Student: The target is the PTS transporter subunit EIIB from Streptococcus, and the binder is a small designed protein.
Target sequence: MASNTEIAKQVINAIGGASNVRSVAHCATRLRVMVKDETVIDKNTVENIEKVQGAFFNSGQYQIIFGTGTVNKIYDEVVAQGLTTTSNSDQKAAAATQGTAYQRAIRTF
Starting binder sequence: SSSSDSSLAKILLKEAKEIIEIMAKMGSQRAKELKEELMKKFKSSDFKELIEIMNEFDDKLYDLLKEEG

A model of the two together, with the target as the first chain:
Amino acid sequence: MASNTEIAKQVINAIGGASNVRSVAHCATRLRVMVKDETVIDKNTVENIEKVQGAFFNSGQYQIIFGTGTVNKIYDEVVAQGLTTTSNSDQKAAAATQGTAYQRAIRTF
Amino acid sequence: SSSSDSSLAKILLKEAKEIIEIMAKMGSQRAKELKEELMKKFKSSDFKELIEIMNEFDDKLYDLLKEEG
């Protein structure tokens, strides 16, 4: 049985390490991650980490369902490891802005 | 695949149950209203809509917990 510290380390490693993480936030059940490069994420490894109930991309975020209580503990371990964290509202705003910038870039063609 | 769809549905059902239980325990009028809204949307929605419904209510519960403590 892995500790929450070990689980958080496994998550960070599977999503490409701290250098690939733009920000981490959480809500009631989900850890929400914005990454620099989505192709680095080892999705199968994430889905098989202890206490992970499911994981998928949604709303410009890689979302990992831990469930209530557990998500808070994993988030605290992410903070302890020094990853960039943000409020859920700020992360959602950043995700929306990123999508808008991408759409403008492809329109120049 | 059909096995992937069944697994995701089970995940989202468990998430919904946890959120509903928390809102029921909170007992405020706002929590009761939000719980009833989720139950209606979950019953009336196609499987494909459930990811976003649960994304929305995960966020709404979080905001409610911050407001009510």
């Amino acid at each position: 049985m892995a500790s929450n510290t070990e689980i958080a380390k496994q998550v960070i490693n599977a999503i490409g390490g701290a250098s690939n993480v733009r920000s981490v936030a959480h809500c009631a059940t989900r850890l929400r991650v914005m990454v620099k490069d989505e192709t680095v994420i080892d999705k199968n490894t994430v889905e098989n980490i202890e206490k992970v109930q499911g994981a998928f991309f949604n709303s410009g975020q890689y979302q990992i369902i831990f469930g209530t209580g557990t998500v808070n503990k994993i988030y605290d371990e992410v903070v302890a490891q020094g990853l960039t964290t943000t409020s859920n509202s700020d992360q959602k705003a950043a995700a929306a802005t990123q999508g808008t910038a991408y759409q403008r870039a492809i329109r120049t063609f | 695949s059909s096995s992937s769809d069944s697994s995701l549905a089970k995940i989202l059902l468990k998430e919904a149950k946890e959120i509903i239980e928390i809102m029921a325990k909170m007992g405020s009028q706002r929590a009761k209203e939000l719980k009833e809204e989720l139950m209606k949307k979950f019953k009336s929605s196609d499987f494909k809509e459930l990811i976003e419904i649960m994304n929305e209510f995960d966020d709404k519960l979080y905001d409610l917990l911050k407001e009510e403590g």

Tutor: Both the structures and the changes in binding discussed here are computed; nothing has been measured.

Student: The starting design is the first reference. What does the variant E18K, E52L, D58L do?

Tutor: Predicted binding is much weaker, so the reference stays. In the reference, binder Glu18, on helix 1, hydrogen-bonds to the backbone of the target's Thr68. On helix 3, Glu52 hydrogen-bonds to the target's Asn58, while Asp58 bonds with Ala28 and Thr29 and forms a salt bridge with Arg32. The variant settles into no reliable pose, so its new contacts can't be read. A likely factor is that leucine at 58 can neither pair with Arg32 nor hydrogen-bond through its side chain.

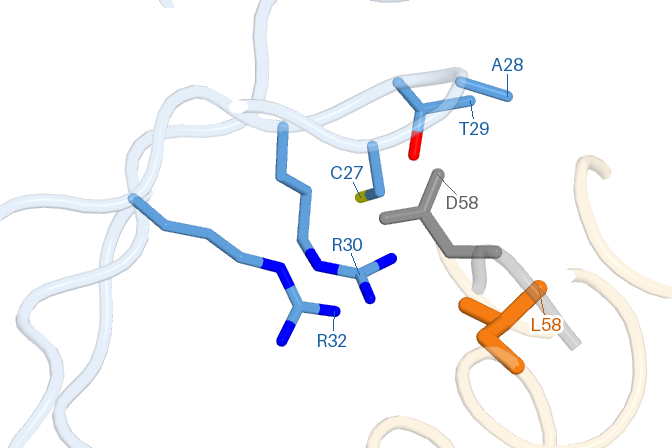
D58L, with the old side chain in gray, the new one in orange and the target's Cys27, Ala28, Thr29, Arg30 and Arg32 in blue. Throughout, dashed lines are the polar contacts of just the one model drawn; the text follows the consensus of the predictions, so the two can differ.

Student: Now E52N with N55F. Both positions are on helix 3, and Asn55 hydrogen-bonds to the target's Arg32, Ser59 and Gln63. What follows?

Tutor: This variant is predicted to bind more weakly, and the reference is kept. Asn52 still hydrogen-bonds to the target's Asn58. Phe55 lies against Arg32, Ser59 and Gln63 but makes no hydrogen bond to them. Nearby, binder Asp58 loses its salt bridge with Arg32, and binder Asp59 gains one. Phenylalanine probably suits this polar patch poorly because its side chain can't replace those hydrogen bonds.

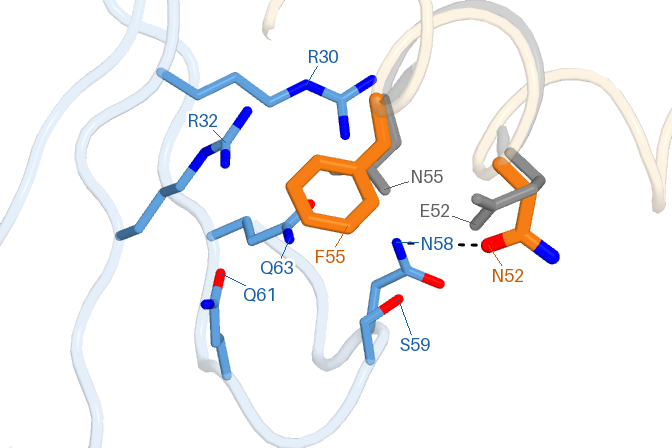
N55F and E52N beside the target's Arg30, Arg32, Asn58, Ser59, Gln61 and Gln63.

Student: What about K14Q, E15V and I22R, all on helix 1?

Tutor: Much weaker predicted binding; the reference doesn't change. Binder Glu15 had a hydrogen bond to the target's Thr29 and a salt bridge with Arg30. Val15 keeps contact with Thr29 and reaches Ile65, but both polar links are gone. Gln14 has only a marginal contact with Gln53, where Lys14 rested before, and Arg22 loses Ile22's contact with Thr68. Farther off, Glu52 and Asn55 drop hydrogen bonds. Losing the negative charge opposite Arg30 may be part of the cost, though three edits came together.

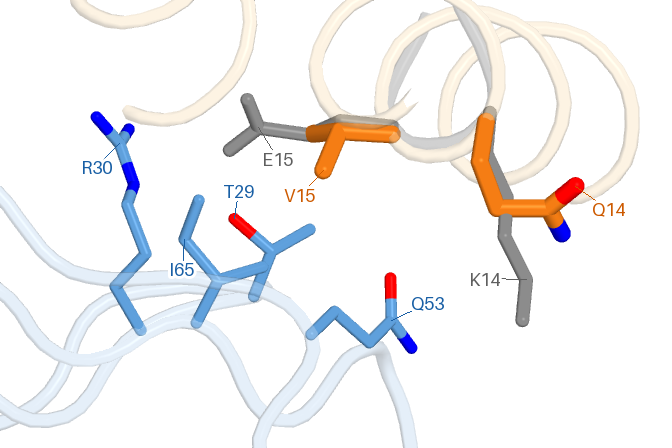
E15V and K14Q near the target's Thr29, Arg30, Gln53 and Ile65.

Student: Consider E18I, I19V and D58Y. Ile19 touches the target's Thr29, and the other two positions have come up already.

Tutor: Predicted binding is again much weaker, and the reference stands. No dependable pose emerges, so we know what the old residues did but not what the new ones do. At stake are Glu18's hydrogen bond to the backbone of Thr68 and Asp58's links to Ala28, Thr29 and Arg32. Tyrosine is bulkier than aspartate and carries no negative charge for Arg32, which may contribute.

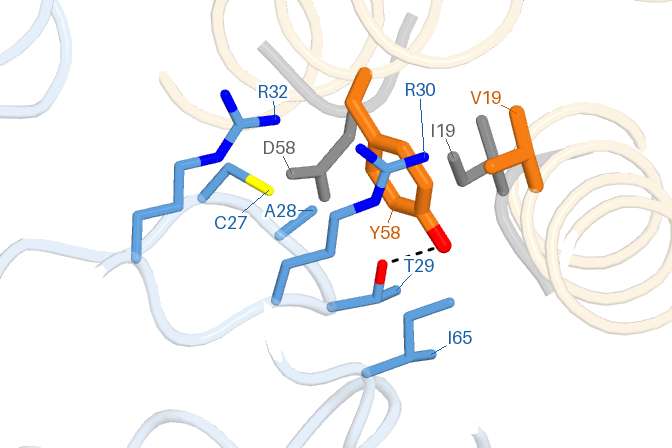
D58Y and I19V, drawn with the target's Cys27, Ala28, Thr29, Arg30, Arg32 and Ile65.

Student: And E15Y paired with N55T?

Tutor: This one also has much weaker predicted binding, leaving the reference in place. Glu15 had served Thr29 and Arg30 of the target, and Asn55 had served Arg32, Ser59 and Gln63. The model gives no trustworthy placement for Tyr15 or Thr55. Tyrosine removes the charge that paired with Arg30, a plausible part of the loss, but the two edits can't be separated.

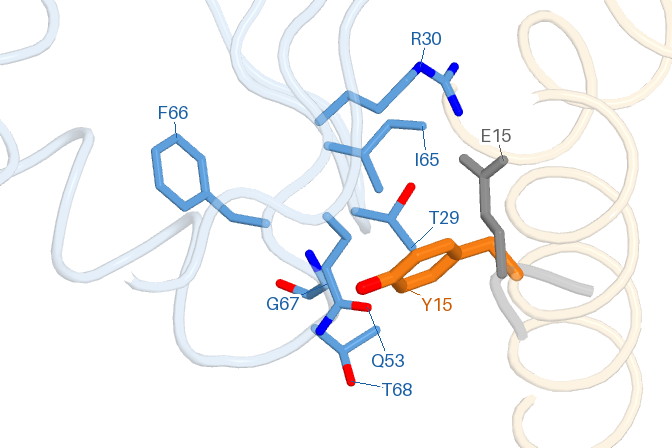
E15Y with the target's Thr29, Arg30, Gln53, Ile65, Phe66, Gly67 and Thr68.

Student: Next, K14L on helix 1 and N55D on helix 3. Does swapping asparagine for aspartate matter?

Tutor: Predicted binding is stronger, and this variant becomes the new reference. Leu14 has no lasting contact with the target, whereas Lys14 rested on Gln53. Asp55 keeps the backbone hydrogen bond to Arg32 and the hydrogen bonds to Ser59 and Gln63, adds one to Asn58, and forms salt bridges with Arg32 and Lys92. Binder Tyr62 also gains a hydrogen bond to the target's His26, while binder Asp59 gives up its salt bridge with Lys92. The negative charge at 55, between two positive target residues, is the likelier source of the gain, but K14L came with it.

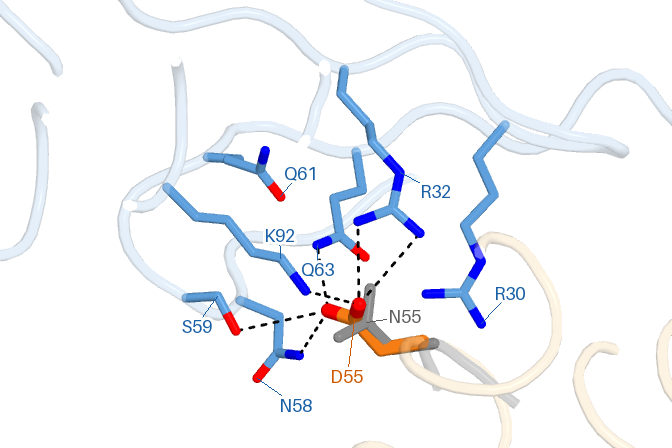
N55D among the target's Arg30, Arg32, Asn58, Ser59, Gln61, Gln63 and Lys92.

Student: From that new reference, what do L8S and D58E do? Leu8, on helix 1, touches the target's Phe56.

Tutor: Predicted binding is weaker, so the reference is unchanged. Ser8 has no stable contact with the target. Glu58 keeps the salt bridge with Arg32 and the hydrogen bonds to Ala28 and Thr29, but the backbone-to-backbone hydrogen bond with Ala28 disappears. Ile19's contact with Thr29 and Glu52's hydrogen bond to Asn58 go too. Serine is small and polar, so it probably makes a poor partner for the aromatic Phe56.

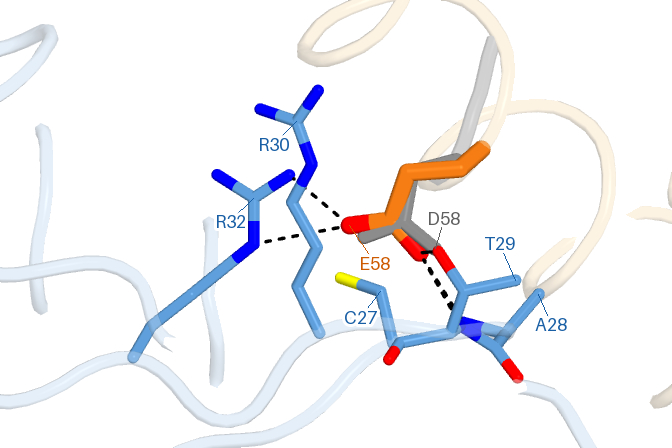
D58E with the target's Cys27, Ala28, Thr29, Arg30 and Arg32.

Student: Now S7K on helix 1, K40R on helix 2 and D46N in a loop. None of the three original residues has a steady contact with the target.

Tutor: This variant is predicted to bind more strongly, and it becomes the reference. Lys7 forms a salt bridge with the target's Glu47. Arg40 and Asn46 still touch nothing on the target, and Ile11 loses its contact with Gln53. The new pairing of opposite charges at 7 is the one visible gain, so it may be what helps, but the contacts can't rule out a role for the other two edits.

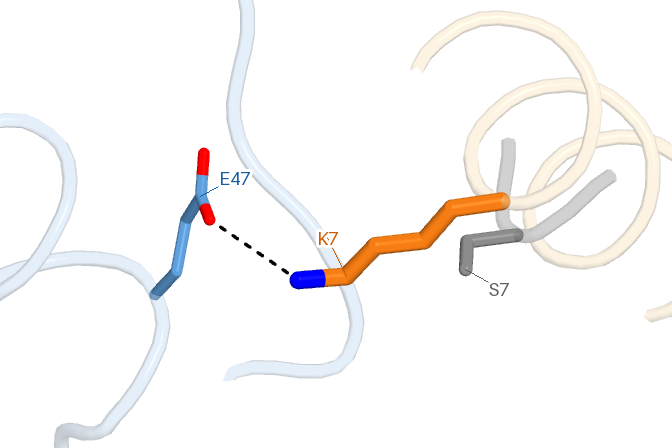
S7K and the target's Glu47.

Student: With those edits in place, how does D55E with D58N fare?

Tutor: Predicted binding is much weaker; the reference holds. Glu55 makes salt bridges with Arg30, Arg32 and Lys92 and still hydrogen-bonds to Gln63, but the backbone hydrogen bond to Arg32 and the hydrogen bonds to Asn58 and Ser59 are lost. Asn58 keeps its hydrogen bonds to Thr29 but not the salt bridge with Arg32. Asparagine has no charge to offer that arginine, a probable part of the loss.

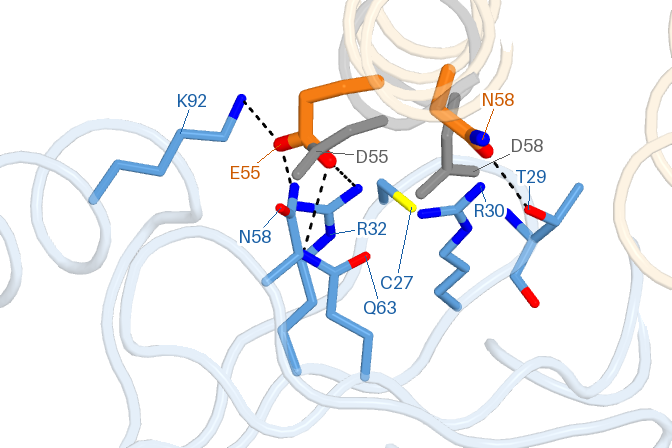
D55E and D58N with the target's Cys27, Thr29, Arg30, Arg32, Asn58, Gln63 and Lys92.

Student: What if position 55 turns positive, with D55R alongside Y62S? Tyr62, on helix 3, contacts the target's His26, Cys27 and Ala28.

Tutor: Much weaker predicted binding, and no change of reference. Arg55 keeps the backbone hydrogen bond to Arg32, but its side chain puts a like charge close to that residue. The salt bridges and the side chain's hydrogen bonds are gone. Ser62 still touches Cys27 and Ala28 but loses His26. Repulsion between the two arginines is a natural suspect, with the loss of tyrosine as a second possible cost.

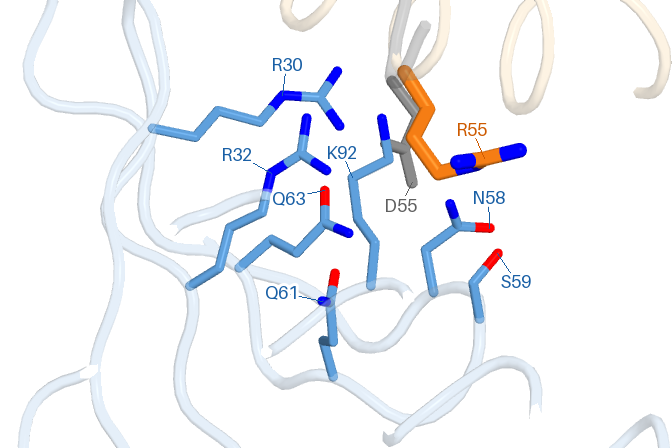
D55R facing the target's Arg30, Arg32, Asn58, Ser59, Gln61, Gln63 and Lys92.

Student: Try L8Y, E18D and D59N. Asp59, on helix 3, rests against the target's Cys27.

Tutor: The prediction is much weaker binding, so the reference remains. Yet the direct contacts look respectable: Tyr8 still meets Phe56, Asp18 keeps every listed interaction with Thr68, and Asn59 swaps Cys27 for a hydrogen bond to Asn88 and contact with Lys92. Losses appear elsewhere, including Asp55's salt bridge with Lys92 and Glu52's hydrogen bond to Asn58. These changes don't clearly explain so large a drop.

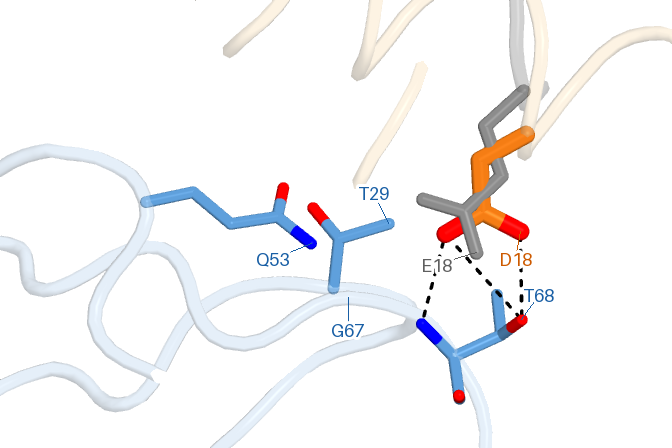
E18D with the target's Thr29, Gln53, Gly67 and Thr68.

Student: And I51L, D58S and D59Y, all on helix 3? In the reference, Ile51 has only a slight contact with the target's Asn58.

Tutor: Predicted binding is weaker, and the reference is retained. Leu51 touches both Phe56 and Asn58. Tyr59 spreads over Cys27, Arg32, Asn88 and Lys92, with hydrogen bonds to Arg32 and Gln61. Ser58, however, keeps hydrogen bonds to Ala28 and Thr29 but has no salt bridge with Arg32, and Asp55 loses its links to Asn58 and Lys92. The extra contact evidently doesn't make up for the whole set of changes; the missing charge at 58 may be one reason.

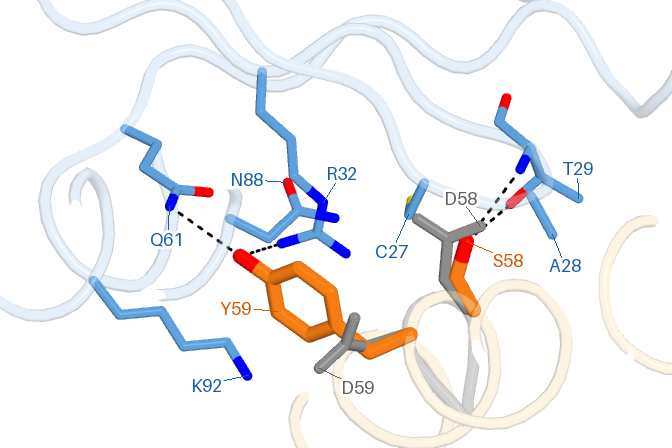
D58S and D59Y near the target's Cys27, Ala28, Thr29, Arg32, Gln61, Asn88 and Lys92.

Student: How about I11V on helix 1 with D58N and Y62A on helix 3?

Tutor: Much weaker predicted binding; the reference stays put. Val11 keeps Ile11's contact with Gly54 and adds Gln53. Asn58 still hydrogen-bonds to Ala28 and Thr29 but loses the salt bridge with Arg32. Ala62 retains Cys27 and Ala28 while losing His26. Asp55 also drops its backbone hydrogen bond to Arg32. Alanine is too small to replace tyrosine's reach, which could add to the cost of the lost charge.

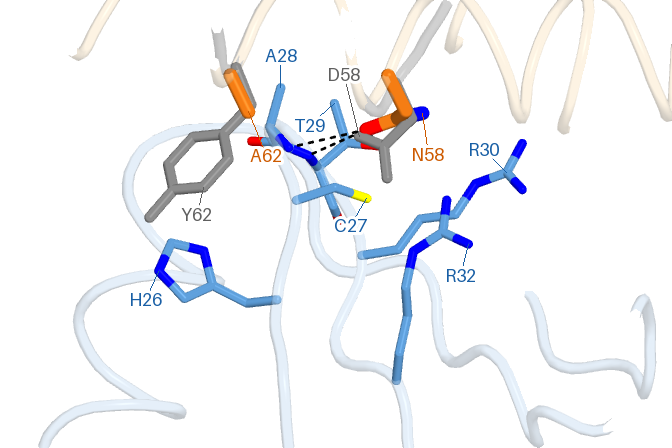
D58N and Y62A with the target's His26, Cys27, Ala28, Thr29, Arg30 and Arg32.

Student: Then D58N with Y62D, which puts an acid where the tyrosine was?

Tutor: Predicted binding is weaker, and the reference is not replaced. Asp62 touches Cys27 and Ala28 but not His26. Asn58 holds its hydrogen bonds to Ala28 and Thr29, again without the salt bridge. Asp55 gains a salt bridge with Arg30 but loses its backbone hydrogen bond to Arg32. A negative charge at 62 doesn't seem to stand in for the one removed at 58.

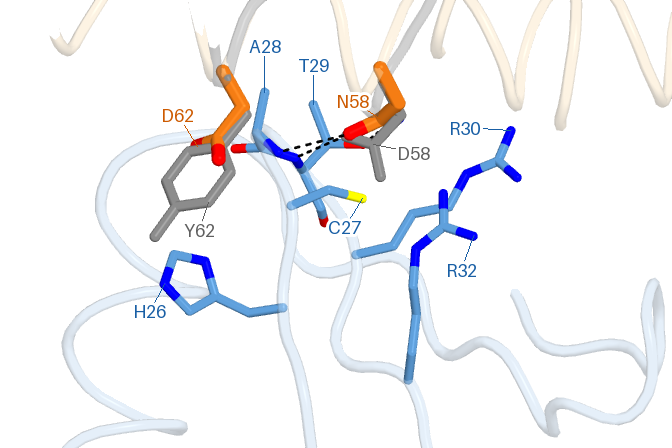
D58N and Y62D with the target's His26, Cys27, Ala28, Thr29, Arg30 and Arg32.

Student: What happens with E18H, I22T and I51H?

Tutor: Predicted binding is much weaker, so the reference carries on. Glu18 had hydrogen bonds to Thr68, through both its backbone and its side chain; His18 has only faint contact with Gln53 and Gly67. Thr22 has just a trace of Ile22's contact with Thr68. His51, by contrast, gains contact with Phe56 and Asn58. The weakened hold on Thr68 fits the result, since threonine is smaller and less greasy than isoleucine and His18 makes none of glutamate's hydrogen bonds.

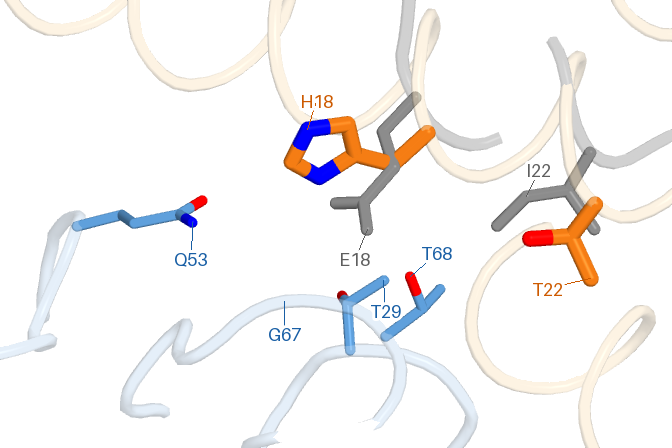
E18H and I22T with the target's Thr29, Gln53, Gly67 and Thr68.

Student: And I11Y with D55L?

Tutor: This variant has much weaker predicted binding, and the reference is kept. Tyr11 touches Gln53 as well as Gly54. Leu55 only rests against Arg30, having lost the salt bridges with Arg32 and Lys92 and every hydrogen bond Asp55 made. Binder Asp59 picks up salt bridges with both of those target residues, evidently without compensating. An uncharged, greasy side chain is probably a poor match for this charged and polar patch.

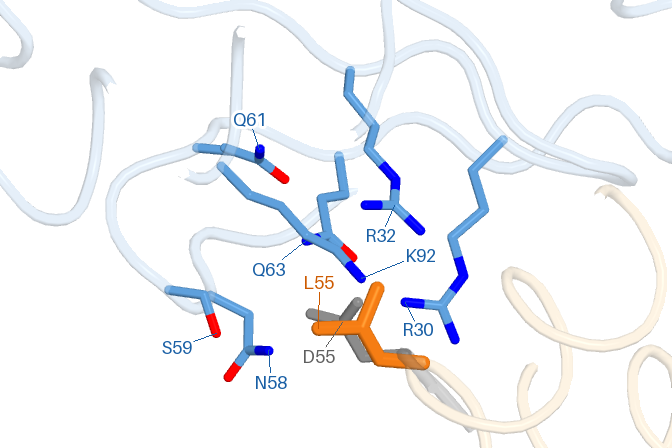
D55L beside the target's Arg30, Arg32, Asn58, Ser59, Gln61, Gln63 and Lys92.

Student: Consider K7R, D58E and Y62Q. The first two keep their charge.

Tutor: Even so, predicted binding is much weaker, and the reference is unchanged. Arg7 holds no steady contact with Glu47. Glu58 keeps its hydrogen bonds to Ala28 and Thr29, but its salt bridge shifts from Arg32 to Arg30. Gln62 loses His26, and Asp55 loses its backbone hydrogen bond to Arg32. Glutamate is longer than aspartate, so size as well as charge may matter at 58.

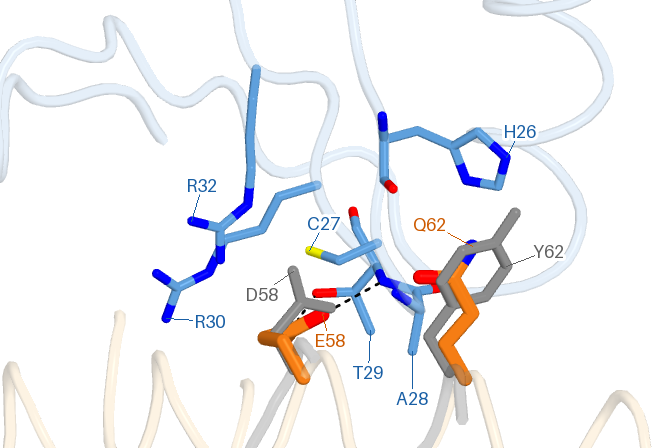
D58E and Y62Q with the target's His26, Cys27, Ala28, Thr29, Arg30 and Arg32.

Student: What about I22L with D55E?

Tutor: Predicted binding is weaker, and the reference stays. Leu22 still touches Thr68. Glu55 keeps its salt bridge and backbone hydrogen bond to Arg32, plus those to Asn58, Ser59 and Gln63, but loses the salt bridge with Lys92. Ile19 also loses Thr29. The longer acid may fit less well at 55, though I22L could share the blame.

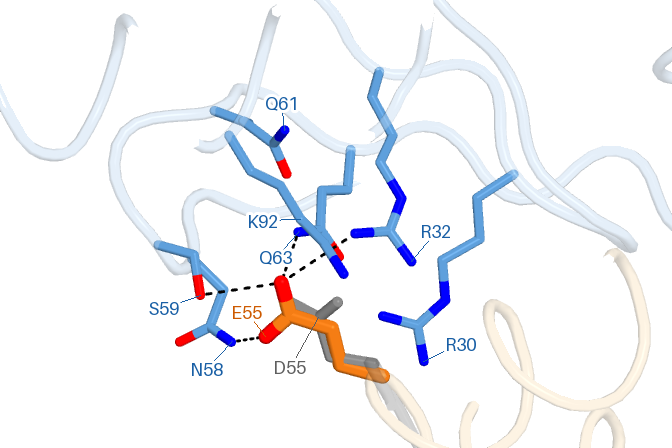
D55E with the target's Arg30, Arg32, Asn58, Ser59, Gln61, Gln63 and Lys92.

Student: Which design is the overall best?

Tutor: The one carrying S7K, K14L, K40R, D46N and N55D. Its predicted binding is much stronger than the starting design's, and its modelled interface is confident.
Final binder sequence: SSSSDSKLAKILLLEAKEIIEIMAKMGSQRAKELKEELMRKFKSSNFKELIEIMDEFDDKLYDLLKEEG

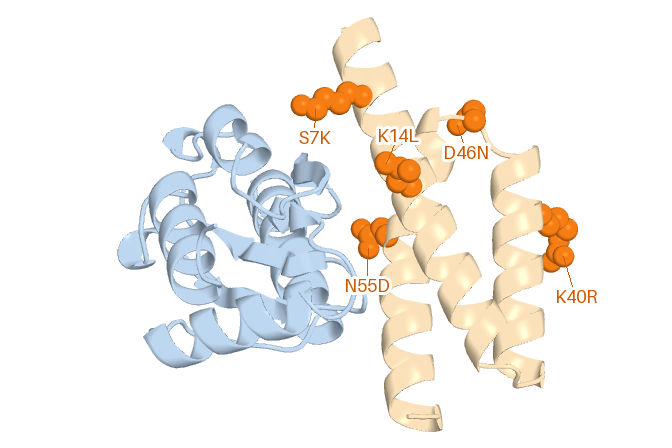
The whole final complex, with the target in pale blue, the binder in pale orange and the side chains that differ from the start as orange spheres.

Student: So what does this target want from a binder?

Tutor: Every variant combines edits, so these lessons are what the predictions favor, not proof for any single residue. They favor acids on helix 3 facing the target's positive patch. Aspartate at 55 meets Arg32 and Lys92 while hydrogen-bonding to Asn58, Ser59 and Gln63; variants with phenylalanine, threonine, leucine, arginine or the longer glutamate there all fare worse. Aspartate at 58 serves Ala28, Thr29 and Arg32, and no variant that replaces it improves, even with glutamate.

Tyrosine at 62 is worth keeping for His26, Cys27 and Ala28. On helix 1, glutamate at 15 suits Thr29 and Arg30, and glutamate at 18 suits Thr68. Greasy side chains at 8, 11, 19 and 22 line up with Phe56, Gly54, Thr29 and Thr68, and no replacement tried there comes with a gain. Lysine at 7 may help by pairing with Glu47.

What to avoid is a positive or greasy residue at 55, the loss of the acid at 58, and trust in contact counts alone: several variants gain contacts yet are still predicted to bind more weakly.